# Shaping a minibinder against a DUF6471 domain

The target was a DUF6471 domain-containing protein from Geobacteraceae: MATDRSNKLTPEAEFNAKAKGILKAELALRGIGHQELADRLSSSGLETTKASVDCKLSRGSFGAGFFLQCLRVIGCEKIEINSIGKLEGV

The starting design was a 93-residue minibinder: SLHHSAKELSRELEDLLRAKGLSGEYVALAEKFVDYAVNEVGFDKGFTTDDLSEAITKFVLDNVPDDAPDYIIDIIANSGVVVGKKIWRAFNQ

The predicted pose of the binder on its target:
Amino acid sequence: MATDRSNKLTPEAEFNAKAKGILKAELALRGIGHQELADRLSSSGLETTKASVDCKLSRGSFGAGFFLQCLRVIGCEKIEINSIGKLEGV
Amino acid sequence: SLHHSAKELSRELEDLLRAKGLSGEYVALAEKFVDYAVNEVGFDKGFTTDDLSEAITKFVLDNVPDDAPDYIIDIIANSGVVVGKKIWRAFNQ
Repeated sequence: MATDRSNKLTPEAEFNAKAKGILKAELALRGIGHQELADRLSSSGLETTKASVDCKLSRGSFGAGFFLQCLRVIGCEKIEINSIGKLEGV
Repeated sequence: SLHHSAKELSRELEDLLRAKGLSGEYVALAEKFVDYAVNEVGFDKGFTTDDLSEAITKFVLDNVPDDAPDYIIDIIANSGVVVGKKIWRAFNQ
């Protein structure tokens, strides 16, 4: 991404939004709310709270480790990378 | 408890953030958060813990840089709940 005057065009921000979208969609598909996600993460050894999960999922700029831990505890075994790279499917 | 001043609650949140290892611009958010909670959140009848979480989330989105690491978000969110609940209680005895 070339630097420009718009903060909303950075590649990092774009892919943060896509990671957020994937995680929210997988949670919705499984009917898993943020409190249950926090409980599952805590049971797996990543102590966290609903408040922290709420903030991270709303921001989308959470770390890759958190992302992968979330996918694991909700039972998501794979995601489609080509789909998250295509802006047309927003 | 009705006499909790915004100044005292701001200091308490500052102390919590510092105790967790935050400094500089993040500790400065304490006063902004308390002012926001007191003046804009509107702890009306029927306010819930989910409403508090939503208010804290909005504050974080508006005030914490997108490049802040996860542990910063954890500290701010959790400390905001602690102090936010004190403000909520003061409004709704």

The site ran from Thr49 to Phe66 of the target, a largely helical stretch carrying Lys50, Lys56 and Arg59. The binder met it with helix 3, helix 4 and the loop between them. Every structure here was computed, and every outcome was inferred from those models rather than measured. Each mutant was built on the baseline, meaning the best design up to that point.

## The loop beside the target's Arg59

The first mutant combined P65H, D66N and A68L. All three original loop residues made backbone hydrogen bonds with the target's Arg59, and Asp66 made another with Ser61. With these changes in place, the binder was predicted to fall far short of the baseline. It had no reliable docked position. Backbone bonds depend on loop shape, which may have shifted, though no single change could be blamed.

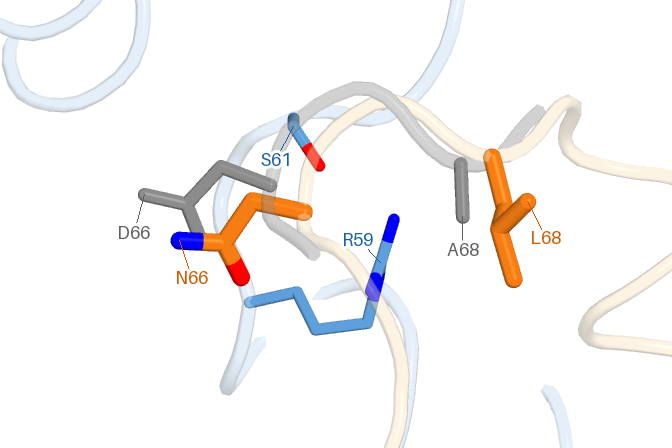
D66N and A68L near the target's Arg59 and Ser61, with old side chains in gray, new ones in orange and target residues in blue. In every panel, a dashed line is a polar contact in that particular model; the description keeps to bonds found in a majority of the models.

Next came P65A with D70T. Besides Pro65's bond, this involved the binder's Asp70, which rested against the target's Lys56 and Phe62 and hydrogen-bonded to the backbone of Gly63. For this mutant, the modelled interface bound much worse, and the pose was uncertain. Losing either proline's rigidity or aspartate's carboxylate could have been responsible.

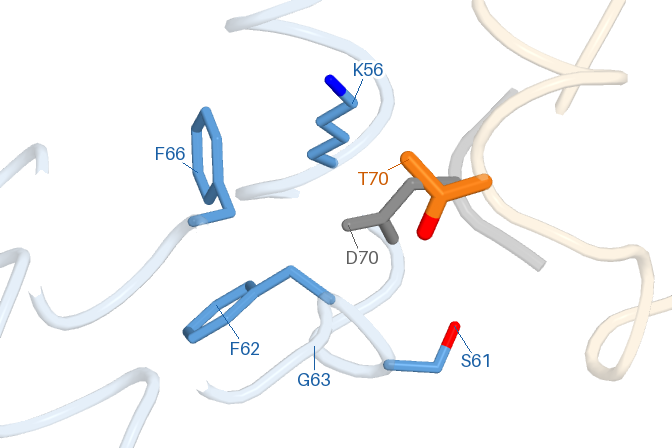
D70T with the target's Lys56, Phe62 and Gly63.

## The facing surfaces of helices 3 and 4

L61F replaced a helix 3 leucine that lay against the target's Ser58 and Arg59. With it, predicted binding held roughly steady, and the baseline stayed. Phe61 only grazed Ser58, suggesting that this position had room for a ring but gained nothing from one.

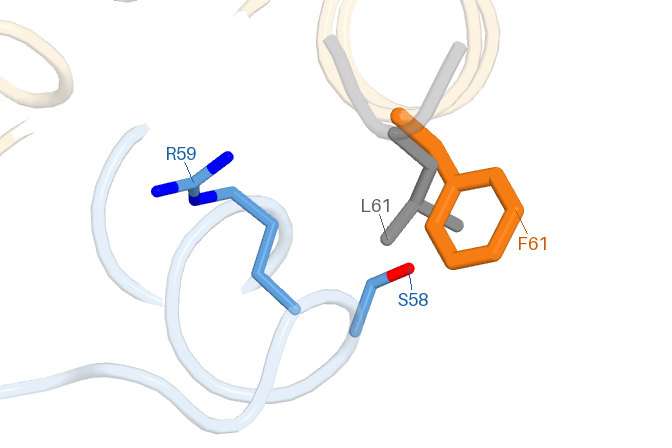
L61F beside the target's Ser58 and Arg59.

L61F was then paired with A77L, on helix 4, where alanine sat against the target's Ala51 and Ser52. With both changes, the binder was expected to hold the target far less firmly. No dependable complex emerged. Since L61F alone had been tolerated, Leu77 was the likely cause, probably too bulky for a spot where the helices came close.

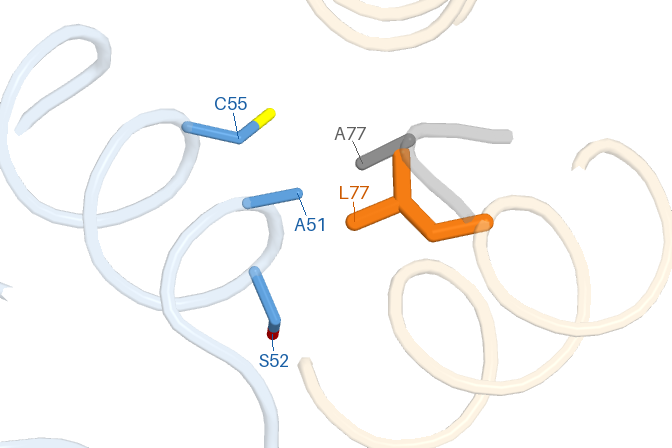
A77L with the target's Ala51, Ser52 and Cys55.

Another mutant joined D66S and A68G, at two loop positions bonded to the target's Arg59, with N78L. The binder's Asn78 hydrogen-bonded to the target's Thr49 and Ser52. Predicted affinity dropped far below the baseline, with no trustworthy pose. Leucine's side chain cannot hydrogen-bond to those hydroxyls, and glycine may have loosened the loop, but the effects could not be separated.

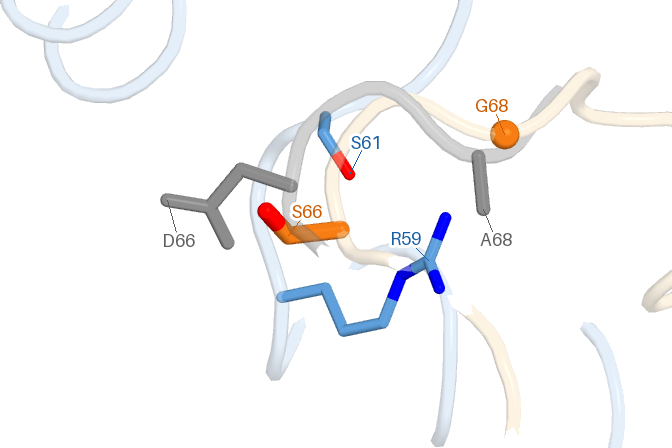
D66S and A68G near the target's Arg59 and Ser61.

L61R and A77R put arginines in place of the leucine touching the target's Ser58 and Arg59 and the alanine touching Ala51 and Ser52. Once they were made, the modelled grip was much looser than the baseline's, and the binder's placement was unresolved. Crowding at position 77 was again plausible, as was repulsion from an already positive site.

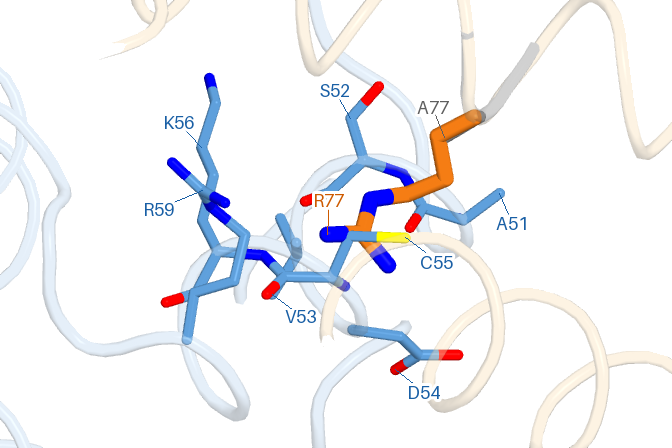
A77R laid onto the earlier design's pose, with target residues including Ala51, Ser52 and Cys55.

V60S changed a helix 3 valine that nestled against the target's Cys55. With V60S in place, the binder was predicted to outperform the baseline, and it became the new one. Ser60 formed a backbone hydrogen bond with the target's Arg59. The binder's Val64 now also packed against that arginine, while Asp66 and Ala68 lost their bonds to it. The smaller, polar side chain seemed to let Arg59 settle differently against the binder.

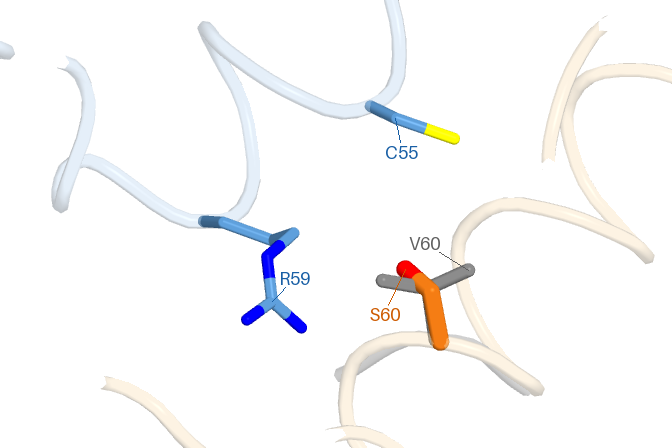
V60S with the target's Cys55 and Arg59.

D70E lengthened the binder's acid that touched the target's Lys56 and Phe62 and bonded to the Gly63 backbone. For this mutant, the computed interface bound worse. Glu70 kept those contacts and even added a salt bridge to Lys56, but the binder's Asp66 lost its backbone bond with the target's Ser61. The extra carbon may have nudged the loop away, costing more than the salt bridge returned.

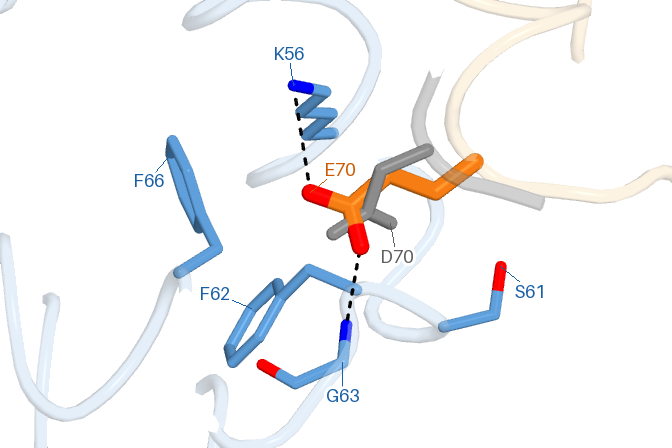
D70E among the target's Lys56, Ser61, Phe62 and Gly63.

## Helix 3 opposite the target's Lys50

L16M and D50N came together. The binder's Leu16, in helix 1, had no lasting contact with the target, whereas Asp50 formed a salt bridge with the target's Lys50. With this pair, predicted binding weakened sharply, and no pose was credible. Either the lost charge or a disturbance of the binder's own packing might have explained it.

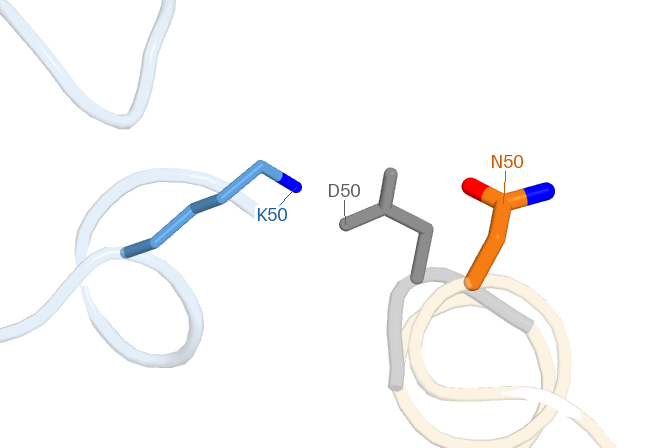
D50N laid onto the earlier design's pose, beside the target's Lys50.

D50N appeared again with G42K, which replaced a binder loop glycine that made no regular target contact. With these two, the binder held the target more firmly in the model, and both were carried forward. Asn50 hydrogen-bonded to the target's Lys50, while Lys42 stayed out of the interface. The salt bridge thus looked dispensable, casting suspicion on L16M in the previous mutant. The contacts did not explain the gain, and neither change could claim it alone.

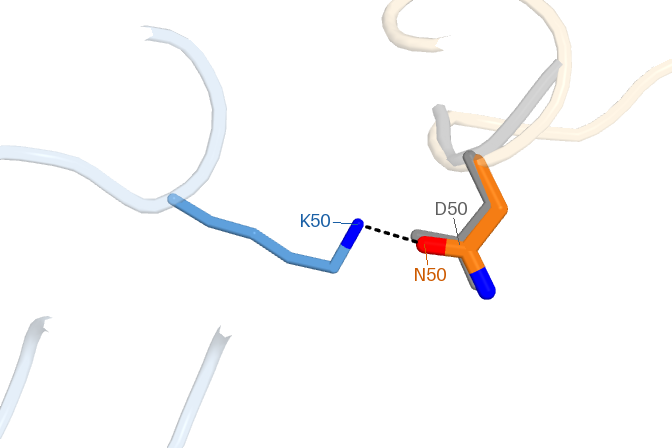
D50N next to the target's Lys50.

## The middle of the site and the adjoining loop

T57I and D74Y altered one residue on each contacting helix. The binder's Thr57 leaned on the target's Cys55, and Asp74 made a hydrogen bond to Ser52 and a salt bridge to Lys56. Affinity was predicted to be greatly diminished versus the baseline, and the docking was unreliable. Tyrosine removed a well-paired charge and added bulk, a likely liability, though Ile57 may have contributed.

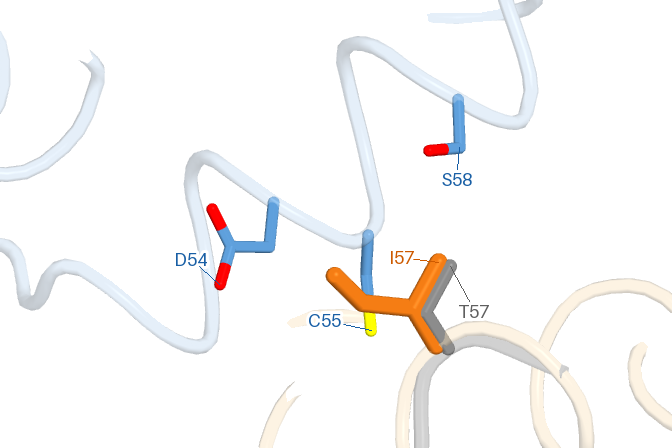
T57I laid onto the earlier design's pose, with the target's Asp54, Cys55 and Ser58.

D66E changed the loop aspartate whose remaining contact was a backbone hydrogen bond with the target's Ser61. Once it was made, the binder was expected to grip about as tightly as the baseline, which was kept. Glu66 made the same bond, as one might expect if the contact depended little on side-chain length.

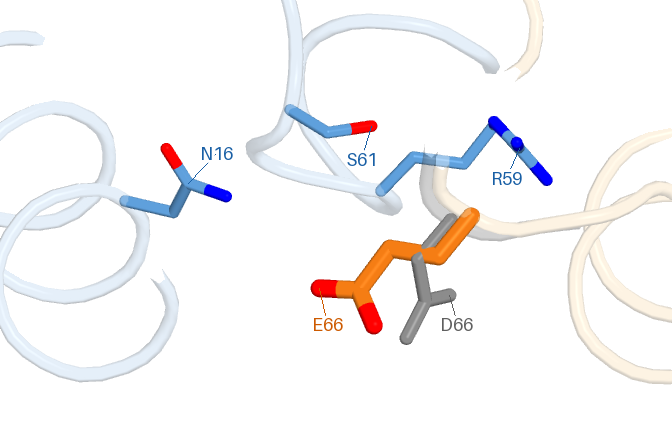
D66E with the target's Asn16, Arg59 and Ser61.

L61F then returned alongside D74N and A77I. In the baseline, Leu61 touched the target's Ser58 and Arg59, Asp74 engaged Ser52 and Lys56, and Ala77 touched Ala51. With all three in place, the binder was predicted to underperform the baseline by a wide margin, and it found no convincing pose. Branched isoleucine fitted the idea of crowding at position 77, but Asn74 also gave up the salt bridge.

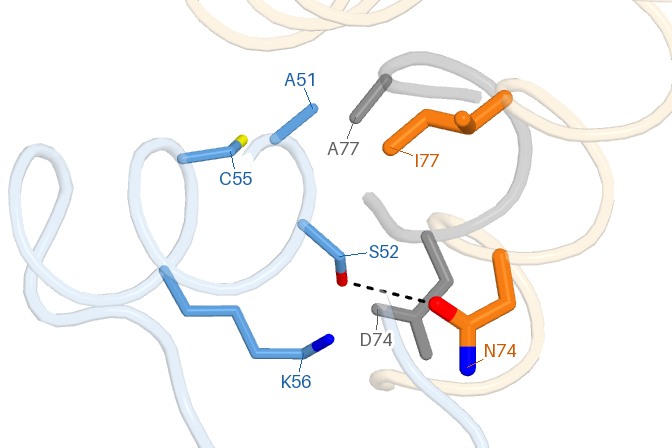
D74N and A77I facing the target's Ala51, Ser52, Cys55 and Lys56.

S60D, D70Y and I73E were tried as a group. The binder's Ser60 bonded with the target's Arg59, Asp70 contacted Lys56, Phe62 and Gly63, and Ile73 lay along Lys56 and Arg59. For this mutant, the predicted interface bound far worse, with no clear arrangement of the partners. Adding acids near basic residues had not sufficed. Perhaps Ile73's nonpolar packing mattered more, or tyrosine did not fit at position 70.

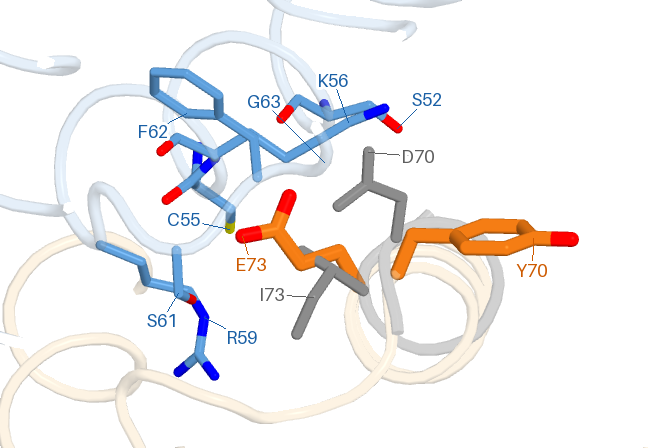
D70Y and I73E laid onto the earlier design's pose, with target residues including Lys56, Arg59 and Phe62.

## Along helix 3 and behind the interface

H4E, S53D and L61I formed the next mutant. The binder's His4 had no persistent target contact, Ser53 hydrogen-bonded to the target's Asp54, and Leu61 touched Ser58 and Arg59. With these changes, predicted binding improved, and all three entered the baseline. Asp53 formed a salt bridge with the target's Lys50 and packed against Ala51, despite lying near the like-charged Asp54. Ile61 touched only Ser58, and Glu4 stayed clear. The new salt bridge was an attractive explanation, but no mutant isolated it.

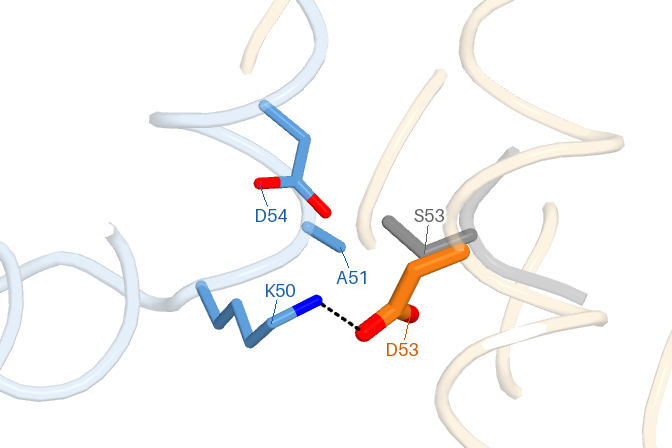
S53D with the target's Lys50, Ala51 and Asp54.

Y26D replaced a tyrosine in the binder's helix 2 that made no consistent contact with the target. With it, the binder was computed to hold the target much less firmly. Asp26 made no such contact either, yet three interactions vanished along helix 3: Asn50 with the target's Lys50, Asp53 with Ala51, and Thr57 with Cys55. The tyrosine may have supported the fold that positioned that helix.

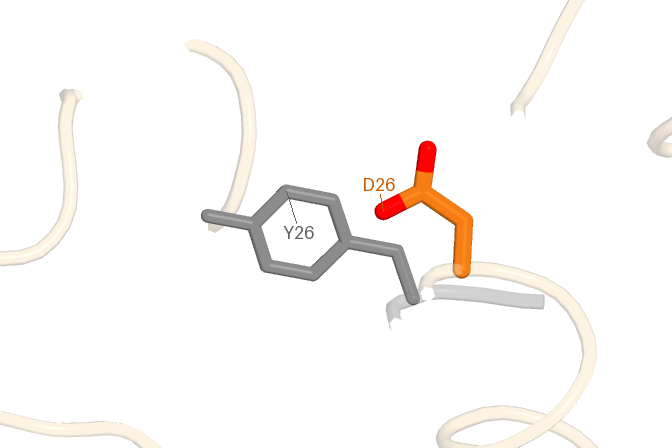
Y26D, with the old binder laid onto the new pose and no target residue near enough to draw.

## The whole interface

The best design carried H4E, G42K, D50N, S53D, V60S and L61I. It had a confidently modelled interface and was predicted to bind far better than the start.

Its sequence was: SLHESAKELSRELEDLLRAKGLSGEYVALAEKFVDYAVNEVKFDKGFTTNDLDEAITKFSIDNVPDDAPDYIIDIIANSGVVVGKKIWRAFNQ

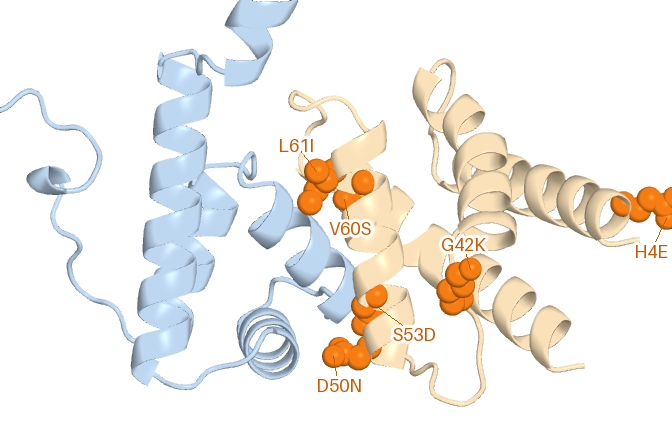
The final complex, with the target in pale blue, the binder in pale orange and side chains that differ from the start as orange spheres.

For this target, the predictions favored compact polar and acidic side chains facing the basic residues. On the binder's helix 3, Asn50 and Asp53 shared the target's Lys50, Thr57 covered Cys55, and a small serine at position 60 suited the region around Arg59. Position 61 accepted several hydrophobic residues. The loop at positions 64 to 66 supplied backbone bonds with the target's Arg59 and Ser61.

On helix 4, the models preferred aspartate to glutamate at position 70 and a small alanine at 77. They also retained nonpolar Ile73 against the target's Cys55, Lys56 and Arg59, acidic Asp74 for Ser52 and Lys56, and polar Asn78 for Thr49 and Ser52, although those three were only ever changed alongside others.

The predictions argued against bulk at position 77, against changing several loop residues at once, and against an acid in place of Tyr26, which appeared to matter without touching the target.